Engineer: The target is a DUF4274 domain-containing protein from Alteromonadales: MISVQKFLNVKSQQLAYFVRAFWNNRIVYKELDLYFWDTMEEWSQVSHLADQPSSQQERVFWYVLHQLHFWPEKTLREDSNLRSDLDLCVNFLESEDEYPFPYEYLGSRP

The starting design is an antibody Fv: VH: QVQLVQSGAEVKKPGASVKVSCKAFGYNFTKKAIHWVRQAPGQGLEWVGWIILKSGETRYAQKFQGRVTMTRDTSISTAYMELSRLRSDDTAVYYCARATKDPYTAFASWGQGTMVTVSS VL: DIQMTQSPSSVSASVGDRVTIACQASQYIQDALNWYQQRPGKAPQLLIYAASTLQSGVPSRFSGSGSGTDFTLTINSLQPEDFATYYCQQAYSYPFTFGGGTKLEIK

The predicted pose of the binder on its target:
């Protein structure tokens, strides 16, 4: 059994990899979509351990993950504003830095 | 406790560039952003953007995109803001600031301000 | 961009008075609203963040309320040092924007 923090650390690095691989055409959209559903299944196994307020890392992670599922593939590839915002979020998730994100980038636990 | 100390006042002509510095003292915050906020004489406040000292990552308000460049020197804990192609409506006090409470970007620490005057 | 509208633009009051300053966002910003005090010739100072949370070291006569689009800063029992300009600022969306300010003057 892994902690919520360990789940987030592992999945944040994977999320950054998959998003960039998708943008660079190294994977197809279906692989990104499968990553979303795998992540939700894994979350279902640890969500009962979530007894603390969500961190900025976690909220940005959920924001990105939900955006990937909400928007159609065409929008994810072609909307320059969305891509710029998600790139900033992914850079944050790969770093130990503390970015001053606006509140709207702060997603919720499923 | 964070203290931000800025460079001195500047007088510039239209079309020139200005580079303002902001040195940070206190605990290590190279992983955190330094924000820049300006205030024209007798006017309100306007956010310009931020830079992370360690990574050099930046975000600018769209209004300044293409004219502002933020850089840093991590060895002296100093952030820089350069504004190019100055015009008279760029006359303002330029503040650097740091937020201490995420996710609410609330500017709890401010530099003393740097007056930049653009006149022909 | 989210426009922040403050009212009134100025107010005259006496020491001991209660003053209320309004801030309205052009769209929903939840509770991502901060308040600042600025004395002449000085940098702004944070008073309140997250609409209602008092910043450390700020006197309890300051309070904030509101959510969504309508926010209020209240100053109870004004002191001489409270005569300044007050700004709201949203932290909901880039770019971070400020209200136009409310100047609080001695009557």

With each chain numbered sequentially, how does it sit?

Analyst: Every structure and outcome here is a computational prediction, not a measurement. The Fv gathers around the target's loop from D97 to P102 and the helical residues just beyond. VH A33, H35 and W50 surround target P100, while VH K32 and R59 form salt bridges with target E98 and D85. VL A91 and Y92 make backbone hydrogen bonds with target Y103 and E104, and VL Y94 and F96 rest against target P102.

Engineer: VL Q30 touches and hydrogen-bonds to target Y103. Should Q30D go into affinity maturation?

Analyst: It is optional; predicted binding seems unaffected. Aspartate keeps both interactions, so a shorter, charged partner apparently serves equally well. The starting design remains the incumbent, our best so far.

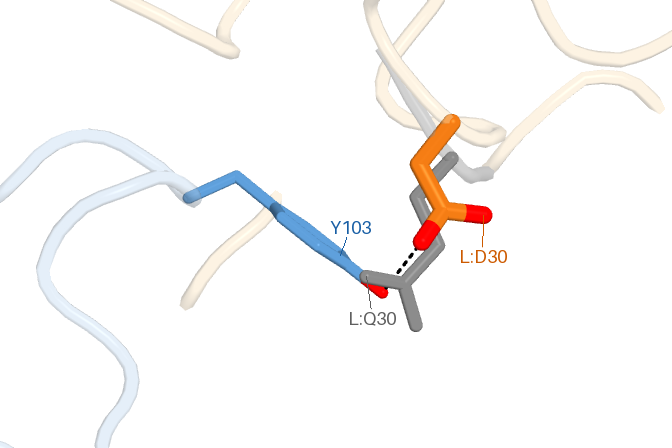
VL Q30D beside target Y103, with the old side chain gray, the new one orange and the target blue. Dashes in these pictures mark polar contacts in a single prediction; the discussion ignores those that don't recur across predictions.

Engineer: VH W50 lies against target L88, Y99 and P100. Does W50L lose or gain affinity?

Analyst: It is predicted to lose a great deal, and no reliable pose emerges. Leucine probably cannot span the hydrophobic patch that tryptophan covers.

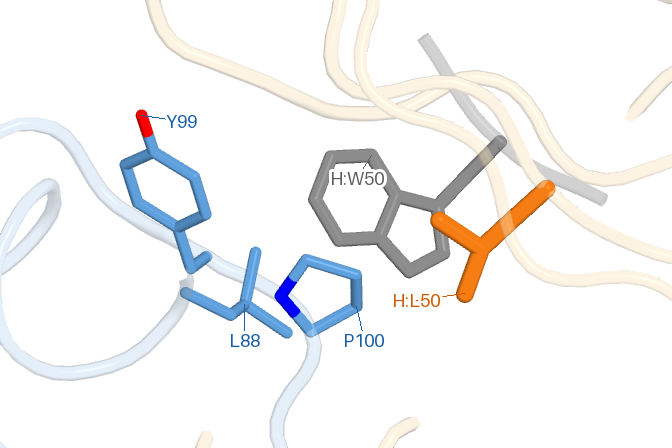
VH W50L with target L88, Y99 and P100.

Engineer: VH H35 contacts target P100, and VH T105 only grazes target P100 and F101. Does H35L/T105I tighten or loosen the modelled complex?

Analyst: It tightens the modelled complex greatly and becomes the incumbent. Both new side chains meet target P100. VH E57 gains contact with target N91 and a hydrogen bond to target Y99, while the hydrogen bonds from VH S55 to target D97 and VL Q30 to target Y103 disappear. Nonpolar surroundings probably suit the proline ring, though neither change can take the credit alone.

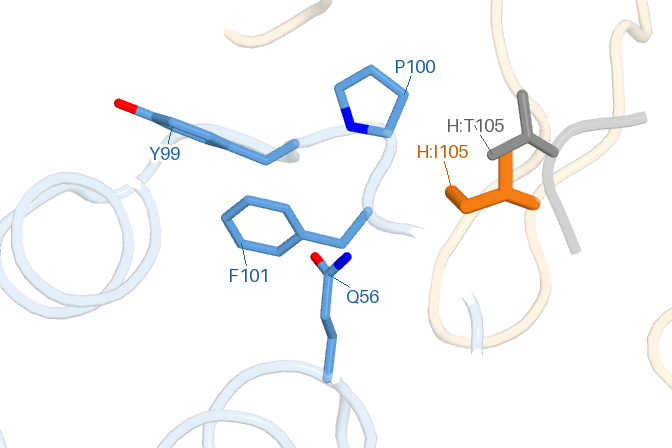
VH T105I with target Q56, Y99, P100 and F101.

Engineer: VH L35 now touches target P100. VH E57 contacts target L88, hydrogen-bonds to target N91 and Y99, and sits near the like-charged target D87. Is the effect of L35H/E57N on affinity positive, negative or null?

Analyst: Strongly negative, as predicted here. Histidine still touches target P100, but asparagine keeps only target Y99. The VH S55 and VL Q30 hydrogen bonds return, while VH K54 loses target D97 and VL A32 loses target Y103. The cost may come from restored polarity beside the proline, asparagine's shorter reach, or both.

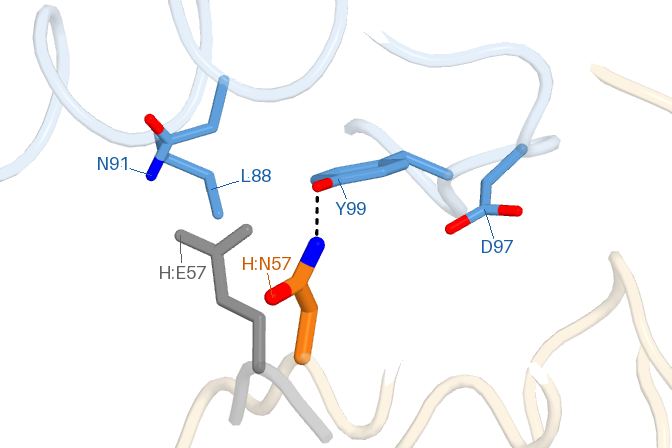
VH E57N with target L88, N91, D97 and Y99.

Engineer: VL A91 bonds backbone to backbone with target Y103. Does A91G weaken binding?

Analyst: Yes, it is predicted to. That bond survives, and VL Q30 regains its hydrogen bond to the same tyrosine, so the contacts don't explain the loss. Glycine may make the loop too flexible.

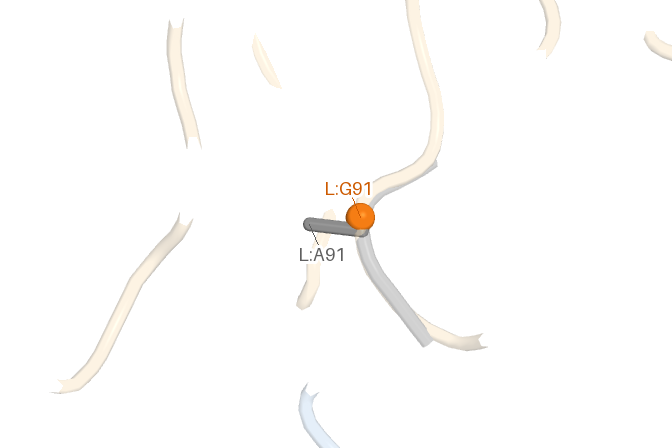
VL A91G, with no target residue near enough to be drawn.

Engineer: VH A33 sits against target P100. Should A33K go into affinity maturation?

Analyst: No; it seems to undermine predicted binding severely. The candidate has no dependable pose, probably because a long, charged lysine cannot fit where a methyl group meets the proline.

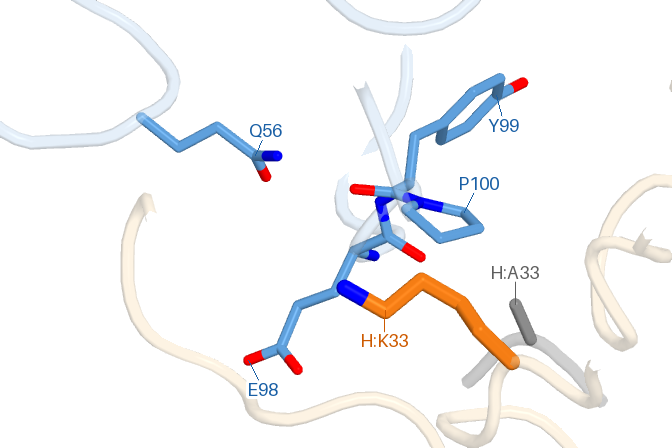
VH A33K, laid onto the incumbent's pose, with target Q56, E98, Y99 and P100.

Engineer: VH K32 leans on target E98 and forms a salt bridge with it. Does K32T lose or gain affinity against the incumbent?

Analyst: It loses predicted affinity. Threonine makes no lasting target contact, and VH L35 slips off target P100. A short, neutral side chain presumably cannot replace the charge pairing.

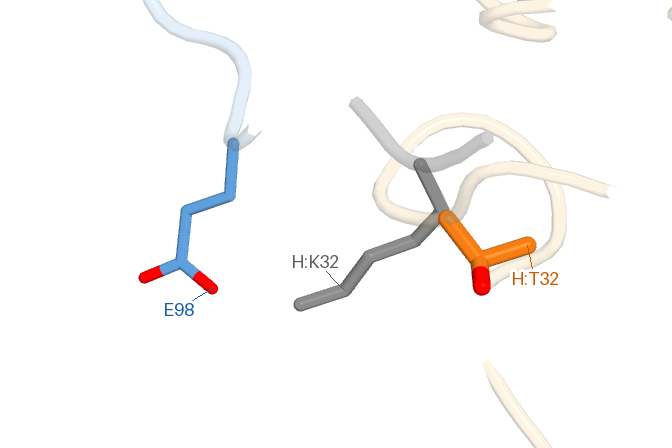
VH K32T with target E98.

Engineer: VL Y94 hydrogen-bonds to the backbone of target P100 and touches target P102 and Y105. Does Y94W tighten or loosen the complex?

Analyst: It loosens the modelled complex. Tryptophan keeps those interactions and also reaches target L88 and F101, so the contacts offer no clear explanation. The larger ring may fit with some strain.

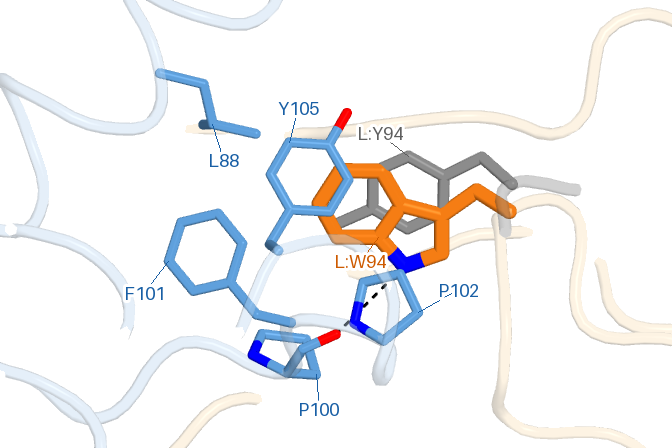
VL Y94W with target L88, P100, F101, P102 and Y105.

Engineer: VH W50 covers target L88, Y99 and P100, while VL D31 just brushes target Y103. Is the effect of VH W50Y/VL D31N positive, negative or null?

Analyst: Negative for computed affinity. The new tyrosine keeps only target P100, and the asparagine stays marginal. Reduced coverage of the hydrophobic patch is the likelier cause, although this candidate doesn't separate the changes.

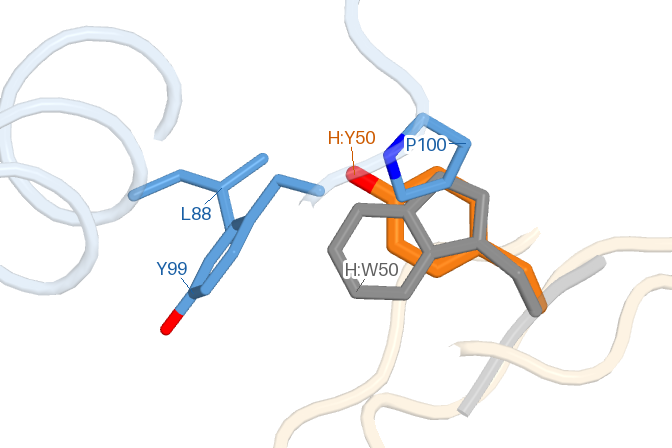
VH W50Y with target L88, Y99 and P100.

Engineer: Staying with that tryptophan over target L88, Y99 and P100, does VH W50M weaken binding?

Analyst: Yes, drastically in the prediction, leaving no trustworthy pose. Together with leucine and tyrosine, methionine suggests that this patch needs a broad, flat ring as well as hydrophobicity.

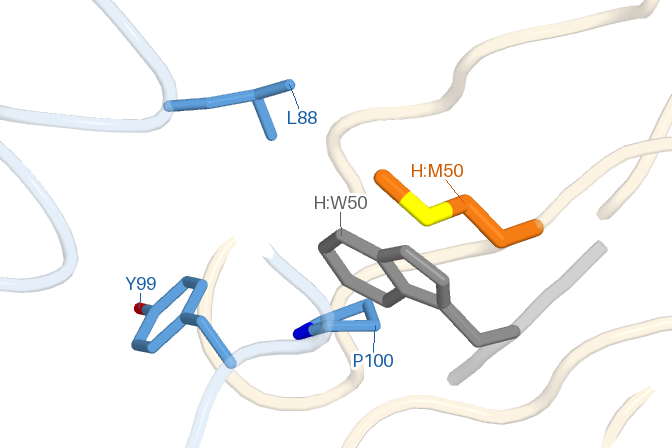
VH W50M with target L88, Y99 and P100.

Engineer: VH R59 forms a salt bridge with target D85 and touches target L88. Should R59E go into affinity maturation?

Analyst: No; it is expected to undermine binding badly. The Fv finds no convincing placement, plausibly because reversing the charge turns attraction to target D85 into repulsion.

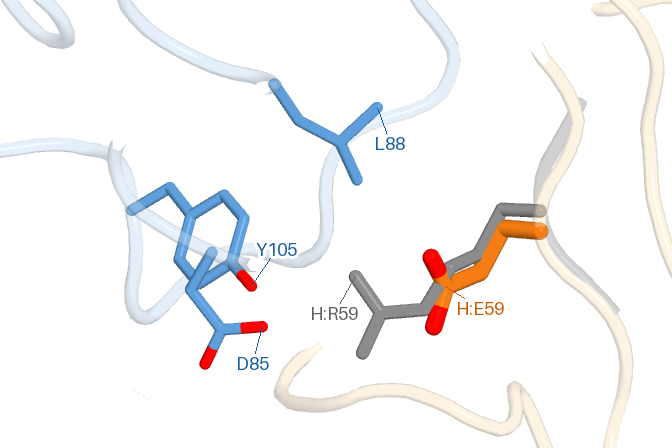
VH R59E, laid onto the incumbent's pose, with target D85, L88 and Y105.

Engineer: VH I52 rests on target D97 and Y99. Does I52M lose or gain affinity?

Analyst: Neither, by the prediction. Methionine keeps both contacts and adds target E98. Its flexible chain seems to fit without offering an advantage, so the incumbent keeps isoleucine.

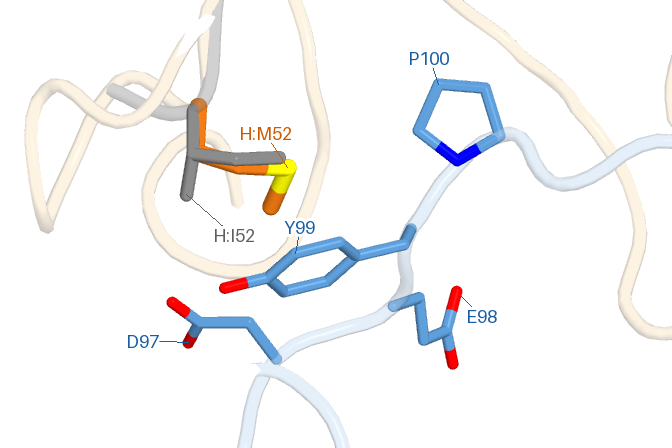
VH I52M with target D97, E98, Y99 and P100.

Engineer: In the incumbent, VH P103 scarcely reaches target Q56 and L106. Does P103D tighten or loosen the complex?

Analyst: Neither; modelled binding is about the same, and proline stays. Aspartate only skims target L106, and the backbone hydrogen bond between VH K31 and target E98 is lost. Probably neither side chain contributes much here.

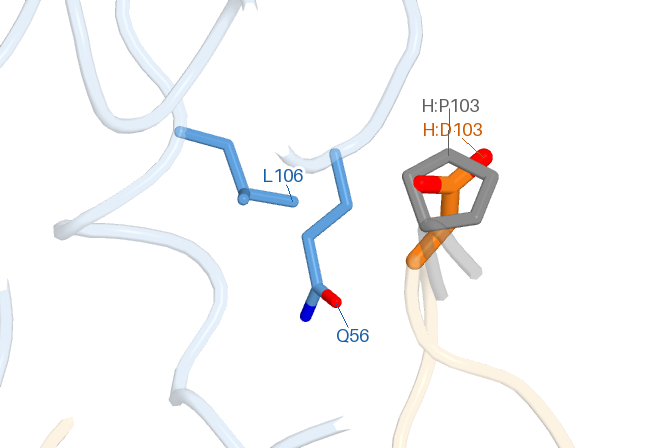
VH P103D with target Q56 and L106.

Engineer: Back to VL Y94, which bonds to the target's P100 backbone and lies against its P102 and Y105. Is the effect of Y94E positive, negative or null?

Analyst: Sharply negative for predicted affinity, with no credible pose. Glutamate lacks the ring and ordinarily cannot donate a hydrogen bond. Given the tryptophan result, this site seems to prefer an aromatic donor of tyrosine's size.

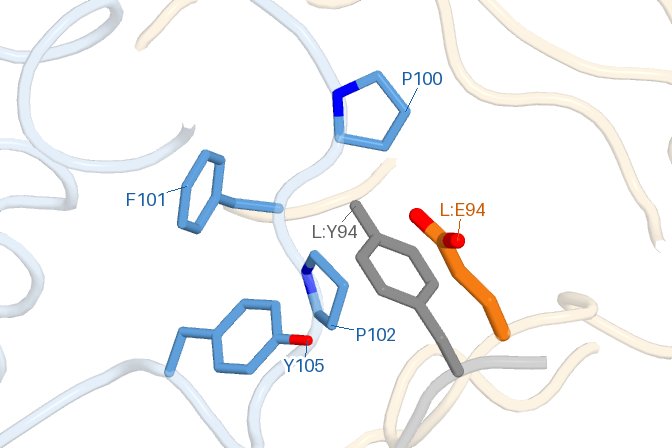
VL Y94E with target P100, F101, P102 and Y105.

Engineer: VH P103 still only grazes target Q56 and L106. Does P103L weaken binding?

Analyst: No, it strengthens predicted binding, and this candidate becomes the incumbent. Leucine settles against both residues. Its nonpolar reach probably fills space that proline and aspartate leave open.

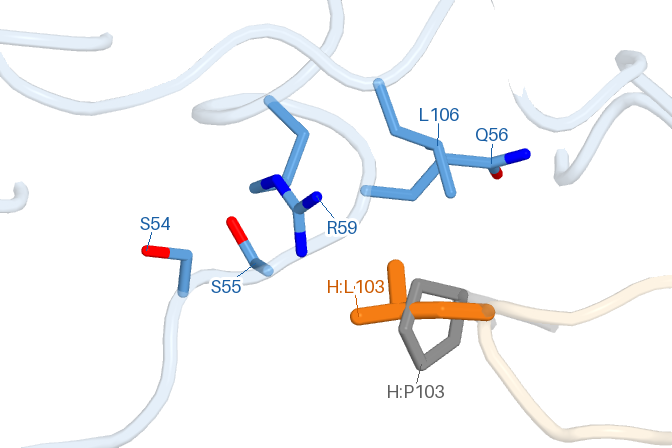
VH P103L with target S54, S55, Q56, R59 and L106.

Engineer: VH I52 contacts target D97 and Y99. Should I52Y go into affinity maturation?

Analyst: No; computed binding suffers heavily, and the pose is uncertain. Since methionine is tolerated, the likely trouble is fitting a rigid, bulky ring against the target loop.

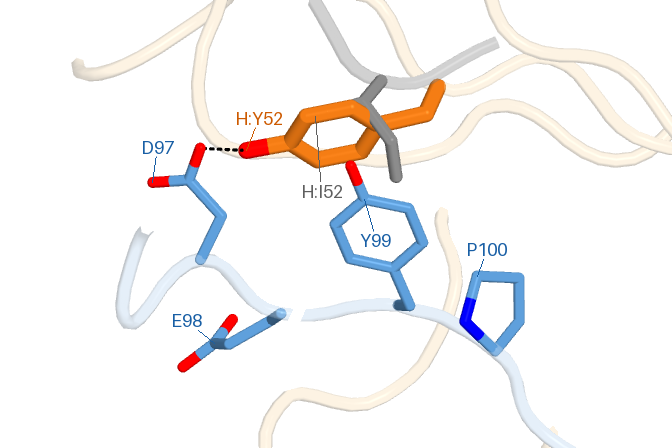
VH I52Y with target D97, E98, Y99 and P100.

Engineer: VH T30 lightly brushes target D97, and VH R59 pairs with target D85. Does T30N/R59M lose or gain affinity?

Analyst: It loses a great deal of predicted affinity, with no pose firm enough to read contacts from. The changes aren't separated, but losing the salt bridge would explain both this candidate and VH R59E.

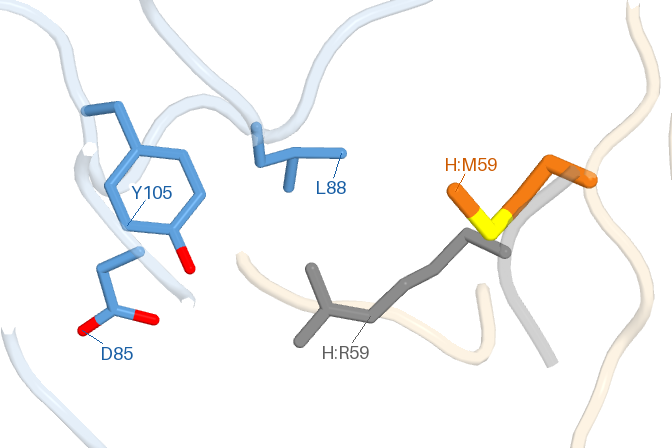
VH R59M with target D85, L88 and Y105.

Engineer: Which design comes out best overall?

Analyst: The one carrying VH H35L/P103L/T105I, with VL unchanged. It is predicted to bind far better than the start, and its interface is modelled with confidence.

Its sequence is: VH: QVQLVQSGAEVKKPGASVKVSCKAFGYNFTKKAILWVRQAPGQGLEWVGWIILKSGETRYAQKFQGRVTMTRDTSISTAYMELSRLRSDDTAVYYCARATKDLYIAFASWGQGTMVTVSS VL: DIQMTQSPSSVSASVGDRVTIACQASQYIQDALNWYQQRPGKAPQLLIYAASTLQSGVPSRFSGSGSGTDFTLTINSLQPEDFATYYCQQAYSYPFTFGGGTKLEIK

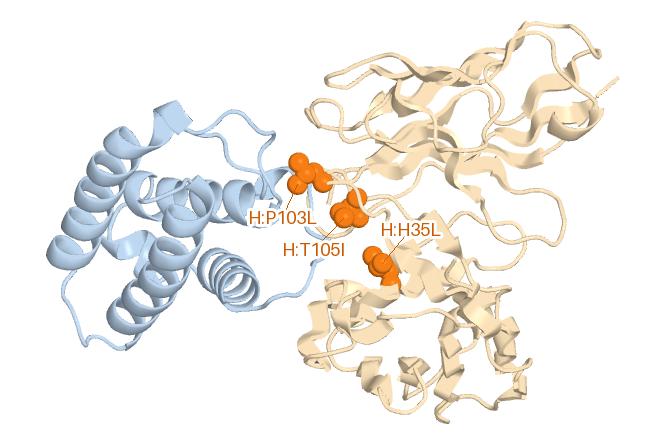
The whole final complex, with the target pale blue, the binder pale orange and the VH H35L/P103L/T105I side chains as orange spheres.

Engineer: What does this target want from a binder?

Analyst: The predictions favor a nonpolar enclosure for target P100: small VH A33, the VH L35 and I105 pair, and broad VH W50, which also covers target L88 and Y99. Nearby, they favor leucine at VH 103 to reach target Q56 and L106.

Around that core, they favor positive charges at VH 32 and 59, facing target E98 and D85. VH E57 appears worth keeping for its hydrogen bonds to target N91 and Y99, though the evidence comes from a paired change. In VL, they favor alanine over glycine at 91, where the backbone meets target Y103, and tyrosine at 94 against target P100, P102 and Y105.

There is latitude for aspartate at VL 30 and methionine at VH 52. The predictions argue against shrinking VH W50, removing either salt bridge, putting lysine at VH 33 or tyrosine at VH 52, and replacing VL Y94 with a larger ring or an acid. Extra contacts alone do not ensure better predicted binding; size, shape and charge apparently have to suit the site too.